The target was a phosphoribulokinase/uridine kinase domain-containing protein from Ditrysia.

Target sequence: MPGKDWIIIGISGVTCGGKTTLANKLKNALTPVYVFHQDKYFYPDDSPKHIKCEGLDHNDYDVLSSLDMETMYDDITKTLSGEDRSHANRLEGTSTVAGTKFLVIEGFTVLNYKPIMEICDLRYYFILEYGECVSRRVLRLYDPPDVAGYFDTCVWPRHLYYRAQIEKDRRVKLLDATQQDSFEVVMADIDALTR

Starting minibinder: SNEELKKEARELLDIAREQLIKRRLGLPTKYSFELTVEIAKRMMELVKQTGADRREFNEKYDEEFKESKEKMEEEIAAQ

Here is the predicted structure of the unmutated complex.
């Protein structure tokens, strides 16, 4: 593919919807690949940046302002600008697509941050029905753990708010892991993009 | 031991997952939702003591939840 140095893949959507699983499958299948996880960018629990979930003694971790998105974006752009990779020769080898590198950006609101939305070549958004989502979330390991009422007060309403901004954008492909093999969908899209 | 913690956590996870799926599918459950949540909280405490990676743990259980639910749906359809 002439002129294509990077393929940037944004994976966003509902909690418990399959984002991390897809990101890990891509990490194992694509060479060379870099993966950025949004959950590494939460402000510390005691940061004044956090707001409380209404009526609960718990931070609202599901608003975009709970995450240091500027630092996340800066880290991504440093990788894209070729820290040491701009000095590496592009050689034939085990690369998935010769001359192309992959960057995967995974997180529940990464596509709601416009700079990240705009740099992606491929954009995916996981959806999941409410009952399935809440059932899966009961077994998820979080720190701090969810308090009673957190899902219905903050997690789900925030998801609906952010989903409404994304789901009609024609650049975004909606995924439902209960109905399709999300990995195969993404691999086919990469294939089509690199023909 | 760390292995005993992992074994106990696995047992609690399997119990809680089965109850959550049965409730989701409208099947009879042995425990209330509230007790199922308490079982899950105990499981999570044990998992934290093992030093397990949070992301790796959550990914594995998501796949198991999907597989277990599909299996149970197939069993219902076969009745």
């Amino acid at each position: 593919m002439p002129g294509k140095d990077w393929i940037i893949i944004g994976i966003s959507g509902v909690t418990c919807g399959g984002k991390t699983t897809l990101a890990n499958k891509l990490k194992n299948a694509l060479t060379p690949v870099y993966v950025f996880h949004q959950d590494k960018y939460f402000y510390p629990d005691d940061s004044p940046k956090h707001i409380k979930c209404e009526g609960l003694d718990h931070n609202d971790y599901d608003v975009l302002s709970s995450l240091d998105m500027e630092t996340m974006y800066d880290d991504i752009t440093k990788t894209l600008s070729g820290e040491d990779r701009s000095h590496a020769n592009r050689l034939e080898g085990t690369s998935t697509v010769a001359g192309t590198k992959f960057l995967v950006i995974e997180g529940f609101t990464v596509l709601n941050y416009k700079p990240i939305m705009e740099i992606c070549d491929l954009r995916y958004y996981f959806i999941l029905e409410y009952g399935e989502c809440v059932s899966r979330r009961v077994l998820r390991l979080y720190d701090p753990p969810d308090v009673a009422g957190y899902f219905d007060t903050c997690v789900w309403p925030r998801h609906l708010y952010y989903r409404a901004q994304i789901e009609k954008d024609r650049r975004v492909k909606l995924l439902d892991a209960t109905q399709q093999d999300s990995f195969e969908v993404v691999m086919a899209d990469i294939d089509a993009l690199t023909r | 031991s760390n292995e005993e913690l992992k074994k106990e956590a696995r047992e609690l996870l399997d119990i809680a997952r089965e109850q959550l799926i049965k409730r989701r599918l409208g099947l009879p459950t042995k425990y209330s939702f509230e007790l199922t949540v308490e079982i899950a909280k105990r499981m999570m405490e044990l998992v934290k003591q093992t030093g397990a990676d949070r992301r790796e743990f959550n990914e594995k259980y998501d796949e198991e939840f999907k597989e277990s639910k599909e299996k149970m749906e197939e069993e219902i359809a076969a009745q």

Every structure and outcome described here came from a model's prediction, and none was measured in an experiment.

The predicted effect on affinity of changing binder phenylalanine 65 to asparagine was strongly detrimental. In the parent, the best design so far, this ring on helix 3 rested against target Ser135 and Arg136. The variant could not be placed reliably on the target, probably because a small polar amide could not cover the surface the ring had covered.

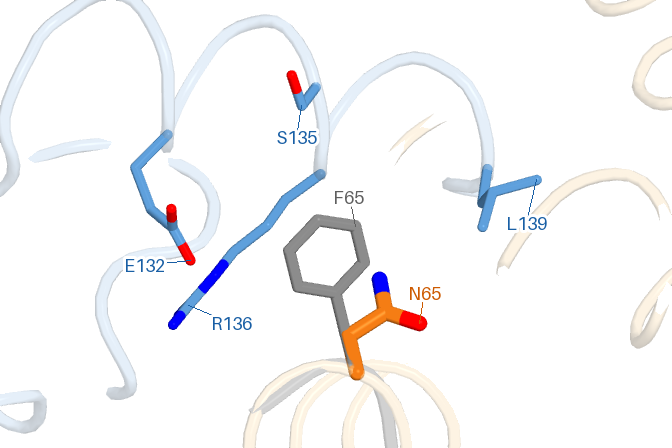
Phenylalanine 65 to asparagine, overlaid on the parent's pose, with the old side chain gray, the new one orange, and target Glu132, Ser135, Arg136 and Leu139 blue. Only one of the repeated predictions is pictured each time, with dashes for its possible hydrogen bonds; the discussion ignores those that don't recur across predictions.

Phenylalanine 33 to methionine and glutamate 59 to lysine, applied together, yielded a much looser predicted binder. Binder Phe33 had touched target Val138, while binder Glu59 had lain against target Thr21 and hydrogen-bonded to target Asn24. No convincing complex emerged, and this variant alone could not separate the lost ring from the reversed charge.

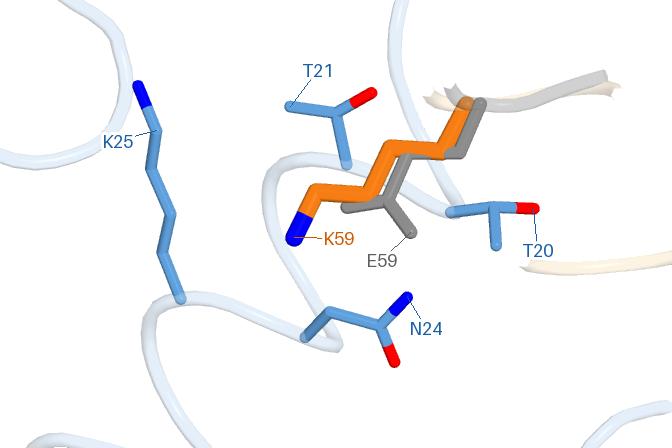
Glutamate 59 to lysine, overlaid on the parent's pose near target Thr20, Thr21, Asn24 and Lys25.

By itself, the phenylalanine 33 to methionine change seemed to do nothing to predicted binding. The methionine, on helix 2, only grazed target Val138, so the ring's contact looked dispensable. That pointed to Lys59, alone or in combination, as the likely problem in the previous variant.

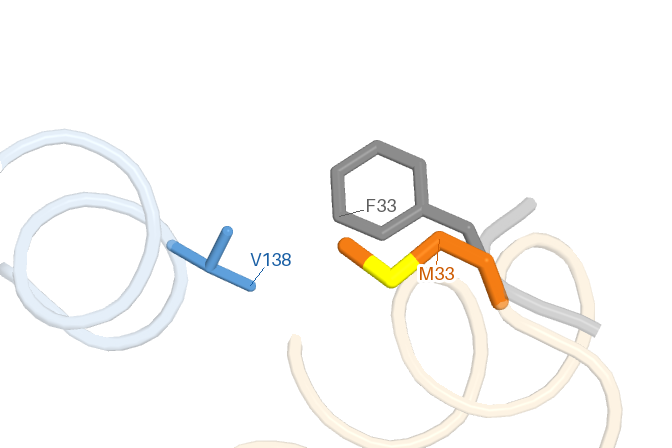
Phenylalanine 33 to methionine beside target Val138.

With arginine 24 to leucine, predicted binding went up. The arginine, on helix 1, had formed salt bridges with target Glu129 and Glu132. Leucine gave those up, stayed against target Gly131 and Glu132, and added Ser135. Exposed salt bridges often earn little because water competes for both partners, so a compact nonpolar side chain may have suited this stretch of target helix better.

Elsewhere, binder Leu20, Phe65 and Lys66 gained contacts with target Ser135, Leu139 and Arg136, respectively. Binder Arg54 lost its salt bridge to target Asp39, and binder Glu59 and Tyr61 lost their packing against target Asn24 and Leu139. This variant became the parent.

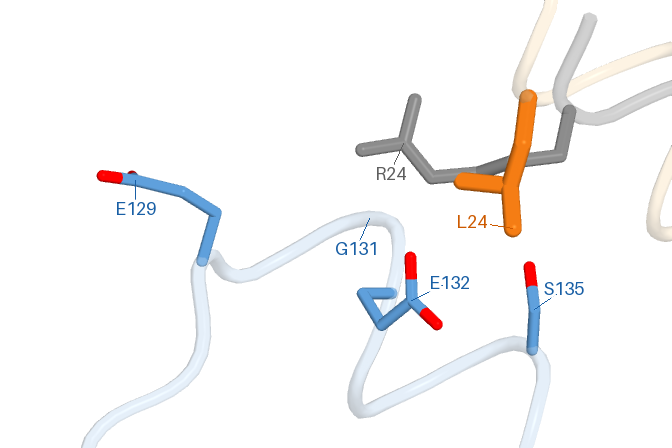
Arginine 24 to leucine beside target Glu129, Gly131, Glu132 and Ser135.

The effect of leucine 20 to arginine on modelled affinity was severely detrimental. One turn from binder Leu24, Leu20 had nestled among target Ser135, Val138 and Leu139. The variant had no dependable binding mode, plausibly because this largely nonpolar patch offered little room or compensation for a long, charged side chain.

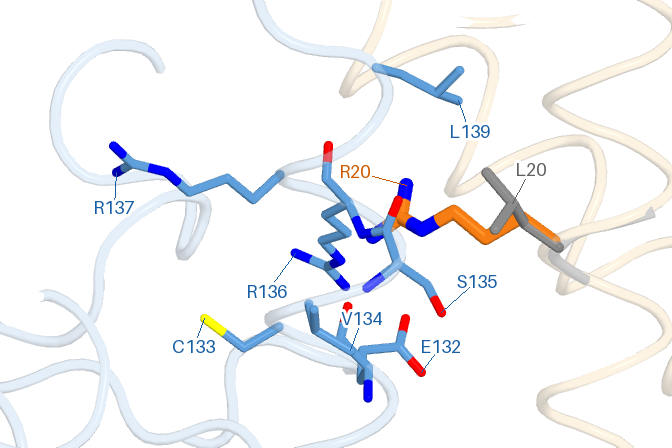
Leucine 20 to arginine, overlaid on the parent's pose near target Glu132, Ser135, Arg136 and Leu139.

Valine 47 to methionine yielded a binder predicted to be equivalent to the parent. The valine, on helix 2, had sat against target Leu141, whereas methionine only brushed it. The extra length apparently bought no useful packing, and valine stayed.

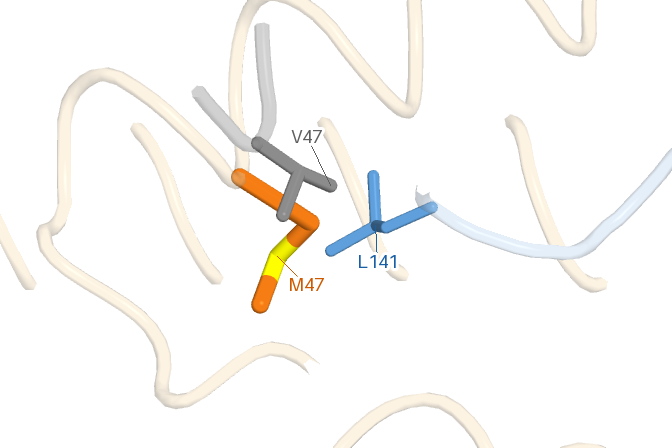
Valine 47 to methionine beside target Leu141.

Changing arginine 55 to lysine along with asparagine 58 to aspartate seemed to hurt predicted binding badly. On helix 3, Lys55 preserved the salt bridge to target Asp39. Binder Asp58 still touched target Arg140 and hydrogen-bonded to the Leu141 backbone, but no longer packed against that leucine. Nearby contacts also shifted: binder Arg54 gained a hydrogen bond to the same backbone, and binder Tyr61 replaced Phe65 against target Leu139. The lost packing may have mattered, though the pair left each substitution's share unclear.

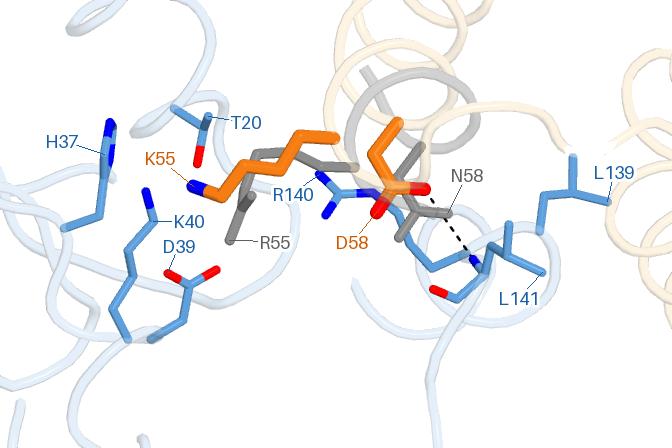
Arginine 55 to lysine and asparagine 58 to aspartate, with target Asp39, Lys40, Arg140 and Leu141.

With arginine 55 to tryptophan and glutamate 59 to tryptophan, computed binding stayed put. Binder Trp55 lay against target Asp39 and Lys40 in place of the salt bridge to Asp39. Binder Trp59 kept a contact with target Thr20 but lost the hydrogen bond to target Asn24. Either the rings made up for the polar interactions or those had contributed little, and neither substitution was kept.

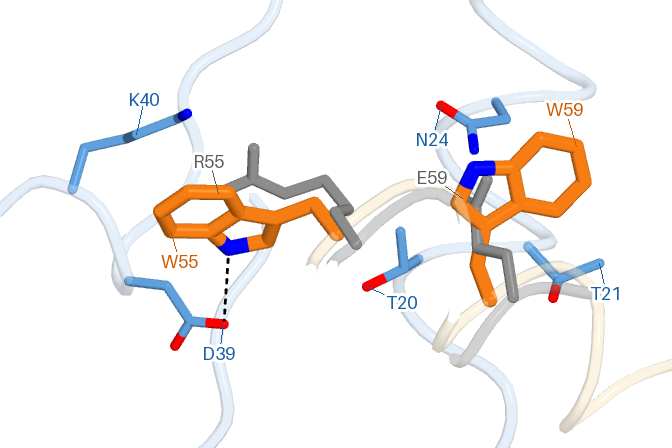
Arginine 55 and glutamate 59 each changed to tryptophan, with target Thr20, Asn24, Asp39 and Lys40.

The expected effect on affinity of lysine 66 to arginine was detrimental. The lysine, on helix 3, had leaned on target Arg136 despite their shared positive charge. Arginine remained near that charge but packed against target Gln180 instead, so it may have kept the repulsion without the compensating contact. Contacts along binder helices 1 and 2 were also reshuffled, including the loss of Leu24 against target Ser135.

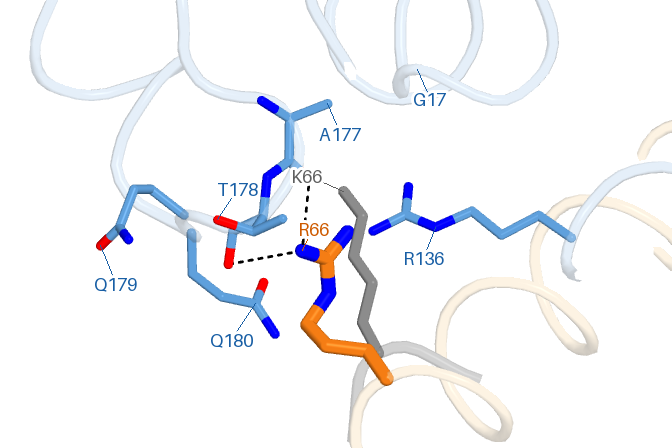
Lysine 66 to arginine near target Arg136, Ala177 and Gln180.

Leucine 24 to isoleucine and arginine 55 to glutamate, applied to the parent, yielded a looser binder in the prediction. Binder Ile24 held on to target Glu132 and Ser135 but lost Gly131, and binder Phe65 slipped off Ser135. Binder Glu55 put a negative charge beside target Asp39, where there had been a salt bridge. Either the altered branching or the charge reversal could have been responsible.

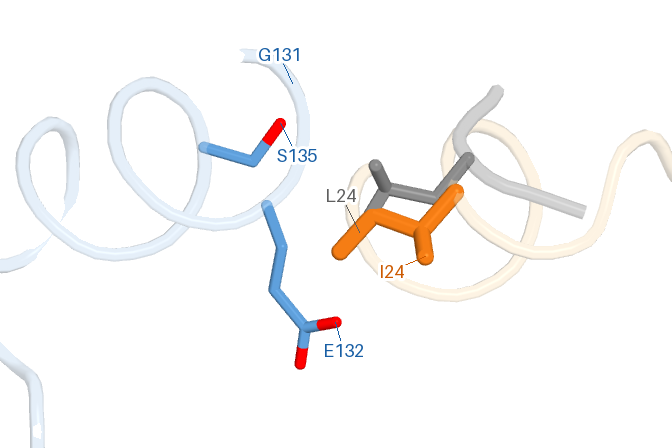
Leucine 24 to isoleucine beside target Gly131, Glu132 and Ser135.

The arginine 54 to lysine change seemed to make no difference to modelled affinity. Arginine, on helix 3, had reached both Leu141 and Tyr142 in a target loop, while lysine reached only Leu141. The tyrosine contact therefore looked minor, and the parent was retained.

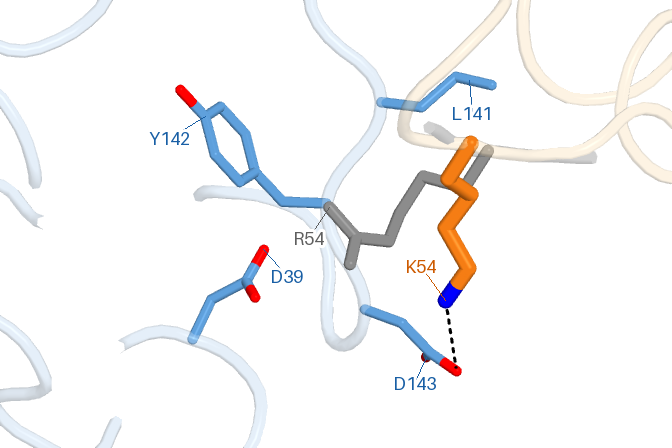
Arginine 54 to lysine near target Asp39, Leu141, Tyr142 and Asp143.

With methionine 44 to tryptophan and phenylalanine 65 to glutamine, predicted binding went down. On helix 2, Trp44 extended the methionine's contact with target Leu141 to Leu139 and Arg140. Binder Gln65, however, kept only target Arg136, letting go of Ser135 and Leu139, and binder Leu24 and Lys66 also lost packing. Given the earlier asparagine variant, removing the ring at 65 was the likelier cause, although Trp44 was never tried alone.

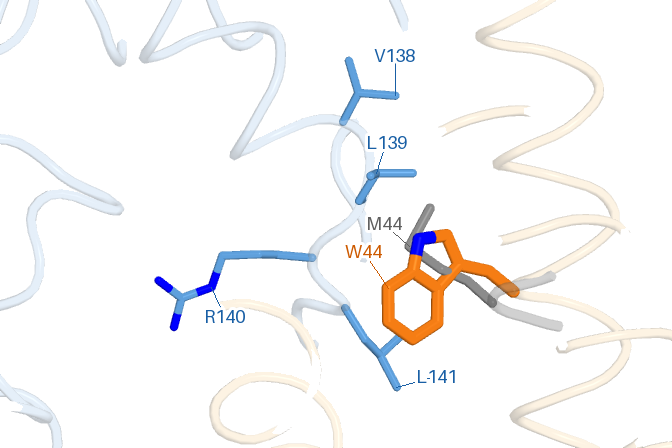
Methionine 44 to tryptophan beside target Val138, Leu139, Arg140 and Leu141.

Taken alone, asparagine 58 to aspartate had a detrimental effect on predicted affinity. Once again, the contact with target Arg140 and the hydrogen bond to the Leu141 backbone survived while packing against Leu141 disappeared. A carboxylate costs more to strip of water than an amide does, which may have made it a poor neighbor for that leucine. The drop was smaller than when binder Lys55 came with it, suggesting that the lysine had added to the damage in that pair.

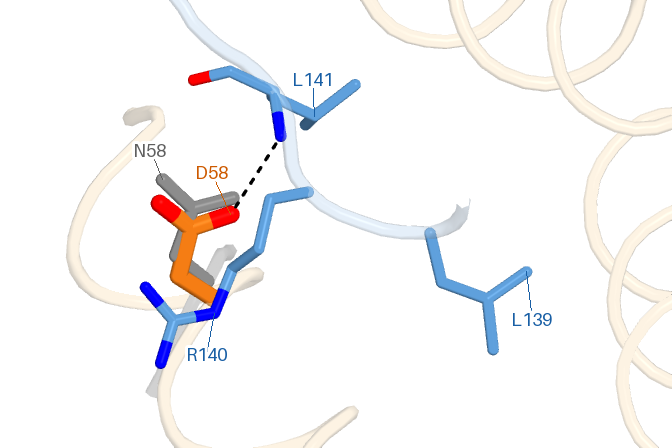
Asparagine 58 to aspartate beside target Leu139, Arg140 and Leu141.

Alanine 40 to tyrosine, together with arginine 55 to glutamate, yielded a far looser predicted binder. Binder Ala40, on helix 2, had sat just within reach of target Val138 and Leu139, and binder Arg55 had paired with target Asp39. The variant gave no trustworthy bound structure. A tyrosine may simply have been too large for the alanine's space, but its effect was not isolated.

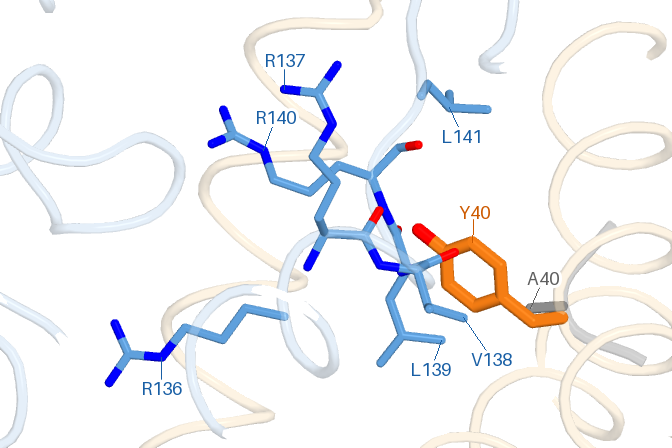
Alanine 40 to tyrosine, overlaid on the parent's pose near target Val138, Leu139 and Arg140.

Changing leucine 24 to histidine and glutamate 63 to serine seemed to hurt modelled binding greatly. Binder Leu24 had covered target Gly131, Glu132 and Ser135, whereas Glu63 on helix 3 had only skimmed target Thr21. That made the more polar histidine the stronger suspect, though the variant's placement was too uncertain to show what had happened.

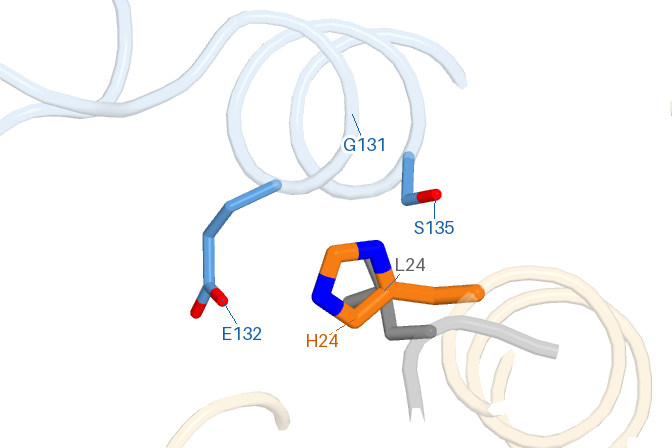
Leucine 24 to histidine beside target Gly131, Glu132 and Ser135.

With methionine 44 to lysine and arginine 55 to glutamate, predicted binding went up sharply. Binder Lys44 kept the methionine's packing against target Leu141 and added hydrogen bonds to the backbone of target Val138 and Arg140. The target helix ended here, and such ends leave carbonyl oxygens free to accept hydrogen bonds from a lysine's amino group.

Binder Glu55, meanwhile, traded the salt bridge with target Asp39 for a like-charge approach. Since it had also appeared in two poorer variants, Lys44 was the more plausible source of the gain, but no variant tested that separately. Both substitutions were carried into the new parent.

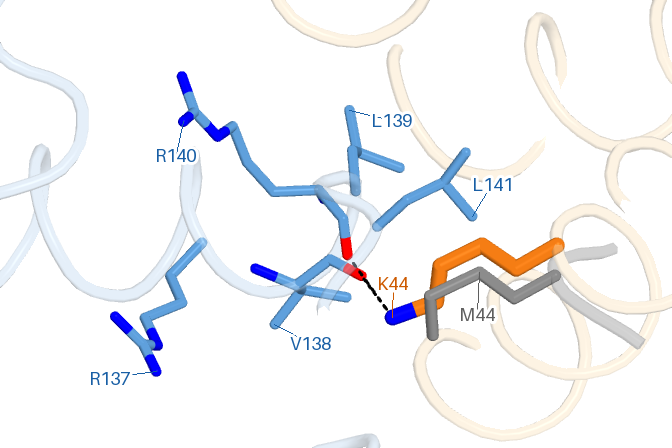
Methionine 44 to lysine beside target Val138, Leu139, Arg140 and Leu141.

For glutamate 55 to aspartate, no effect on affinity was predicted. The shorter acid still sat near target Asp39 and formed a salt bridge with target Lys40. With opposite target charges side by side, attraction and repulsion may have roughly balanced here. The binder kept Glu55.

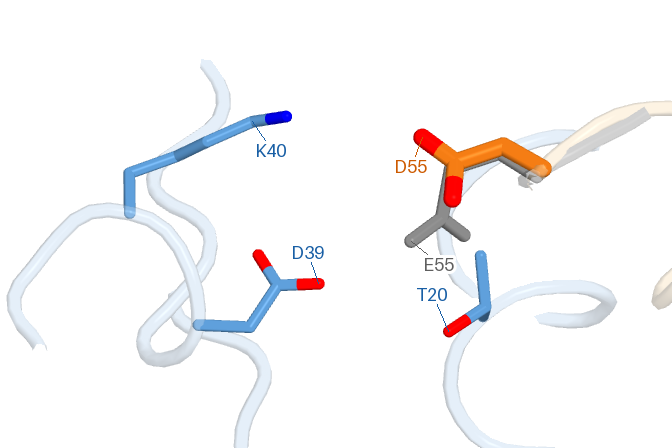
Glutamate 55 to aspartate near target Thr20, Asp39 and Lys40.

Tyrosine 61 to valine, applied to this parent, yielded a tighter predicted binder. The tyrosine, on helix 3, had made no consistent contact with the target, whereas valine settled against target Leu139. A small hydrophobic side chain apparently fitted beside that leucine more readily than a bulky ring did, and the substitution was kept.

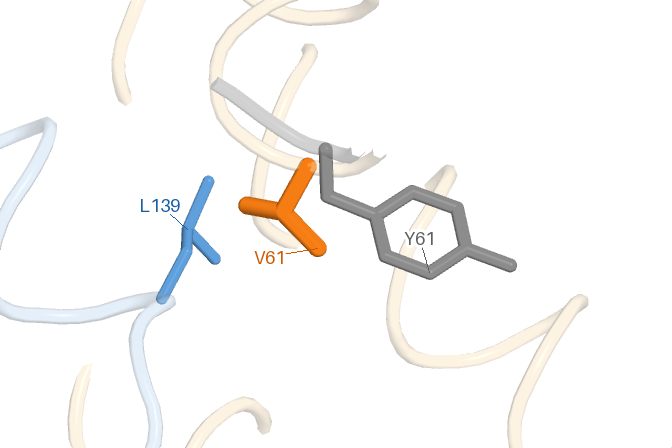
Tyrosine 61 to valine beside target Leu139.

That variant was the best overall, combining arginine 24 to leucine, methionine 44 to lysine, arginine 55 to glutamate and tyrosine 61 to valine. It was predicted to bind far better than the starting design, and its interface was modelled with confidence.

Final sequence: SNEELKKEARELLDIAREQLIKRLLGLPTKYSFELTVEIAKRMKELVKQTGADREEFNEKVDEEFKESKEKMEEEIAAQ

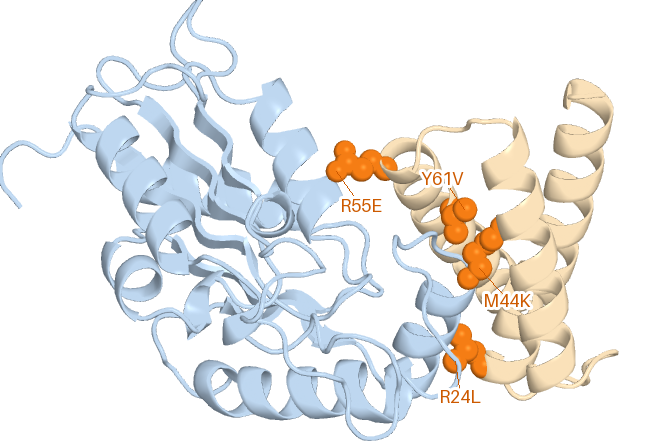
The whole final complex, with the target pale blue, the binder pale orange, and side chains that differ from the start shown as orange spheres.

Overall, the predictions favored a binder that enclosed target Val138, Leu139 and Leu141, where a helix ran into a loop. Binder Leu13, Leu20, Met43, Val61 and Phe65 gathered around target Leu139, while binder Lys44, Lys48, Arg54, Phe57 and Asn58 met target Leu141. Among the binder positions varied, the preferred side chains were leucine at 20 and 24, an aromatic ring at 65, a small hydrophobic group at 61, a neutral amide at 58, and lysine over arginine at 66. Lysine at 44, reaching the target backbone, was favored in the company of Glu55. Binder positions 33, 47 and 54 tolerated the conservative swaps tried, and the starting salt bridges at 24 and 55 were not required.

The predictions argued against putting a charge at binder position 20 or 58, or a polar amide at 65. Tyrosine at 40, lysine at 55 or 59, and histidine or isoleucine at 24 also looked worth avoiding, though that evidence came only from paired substitutions.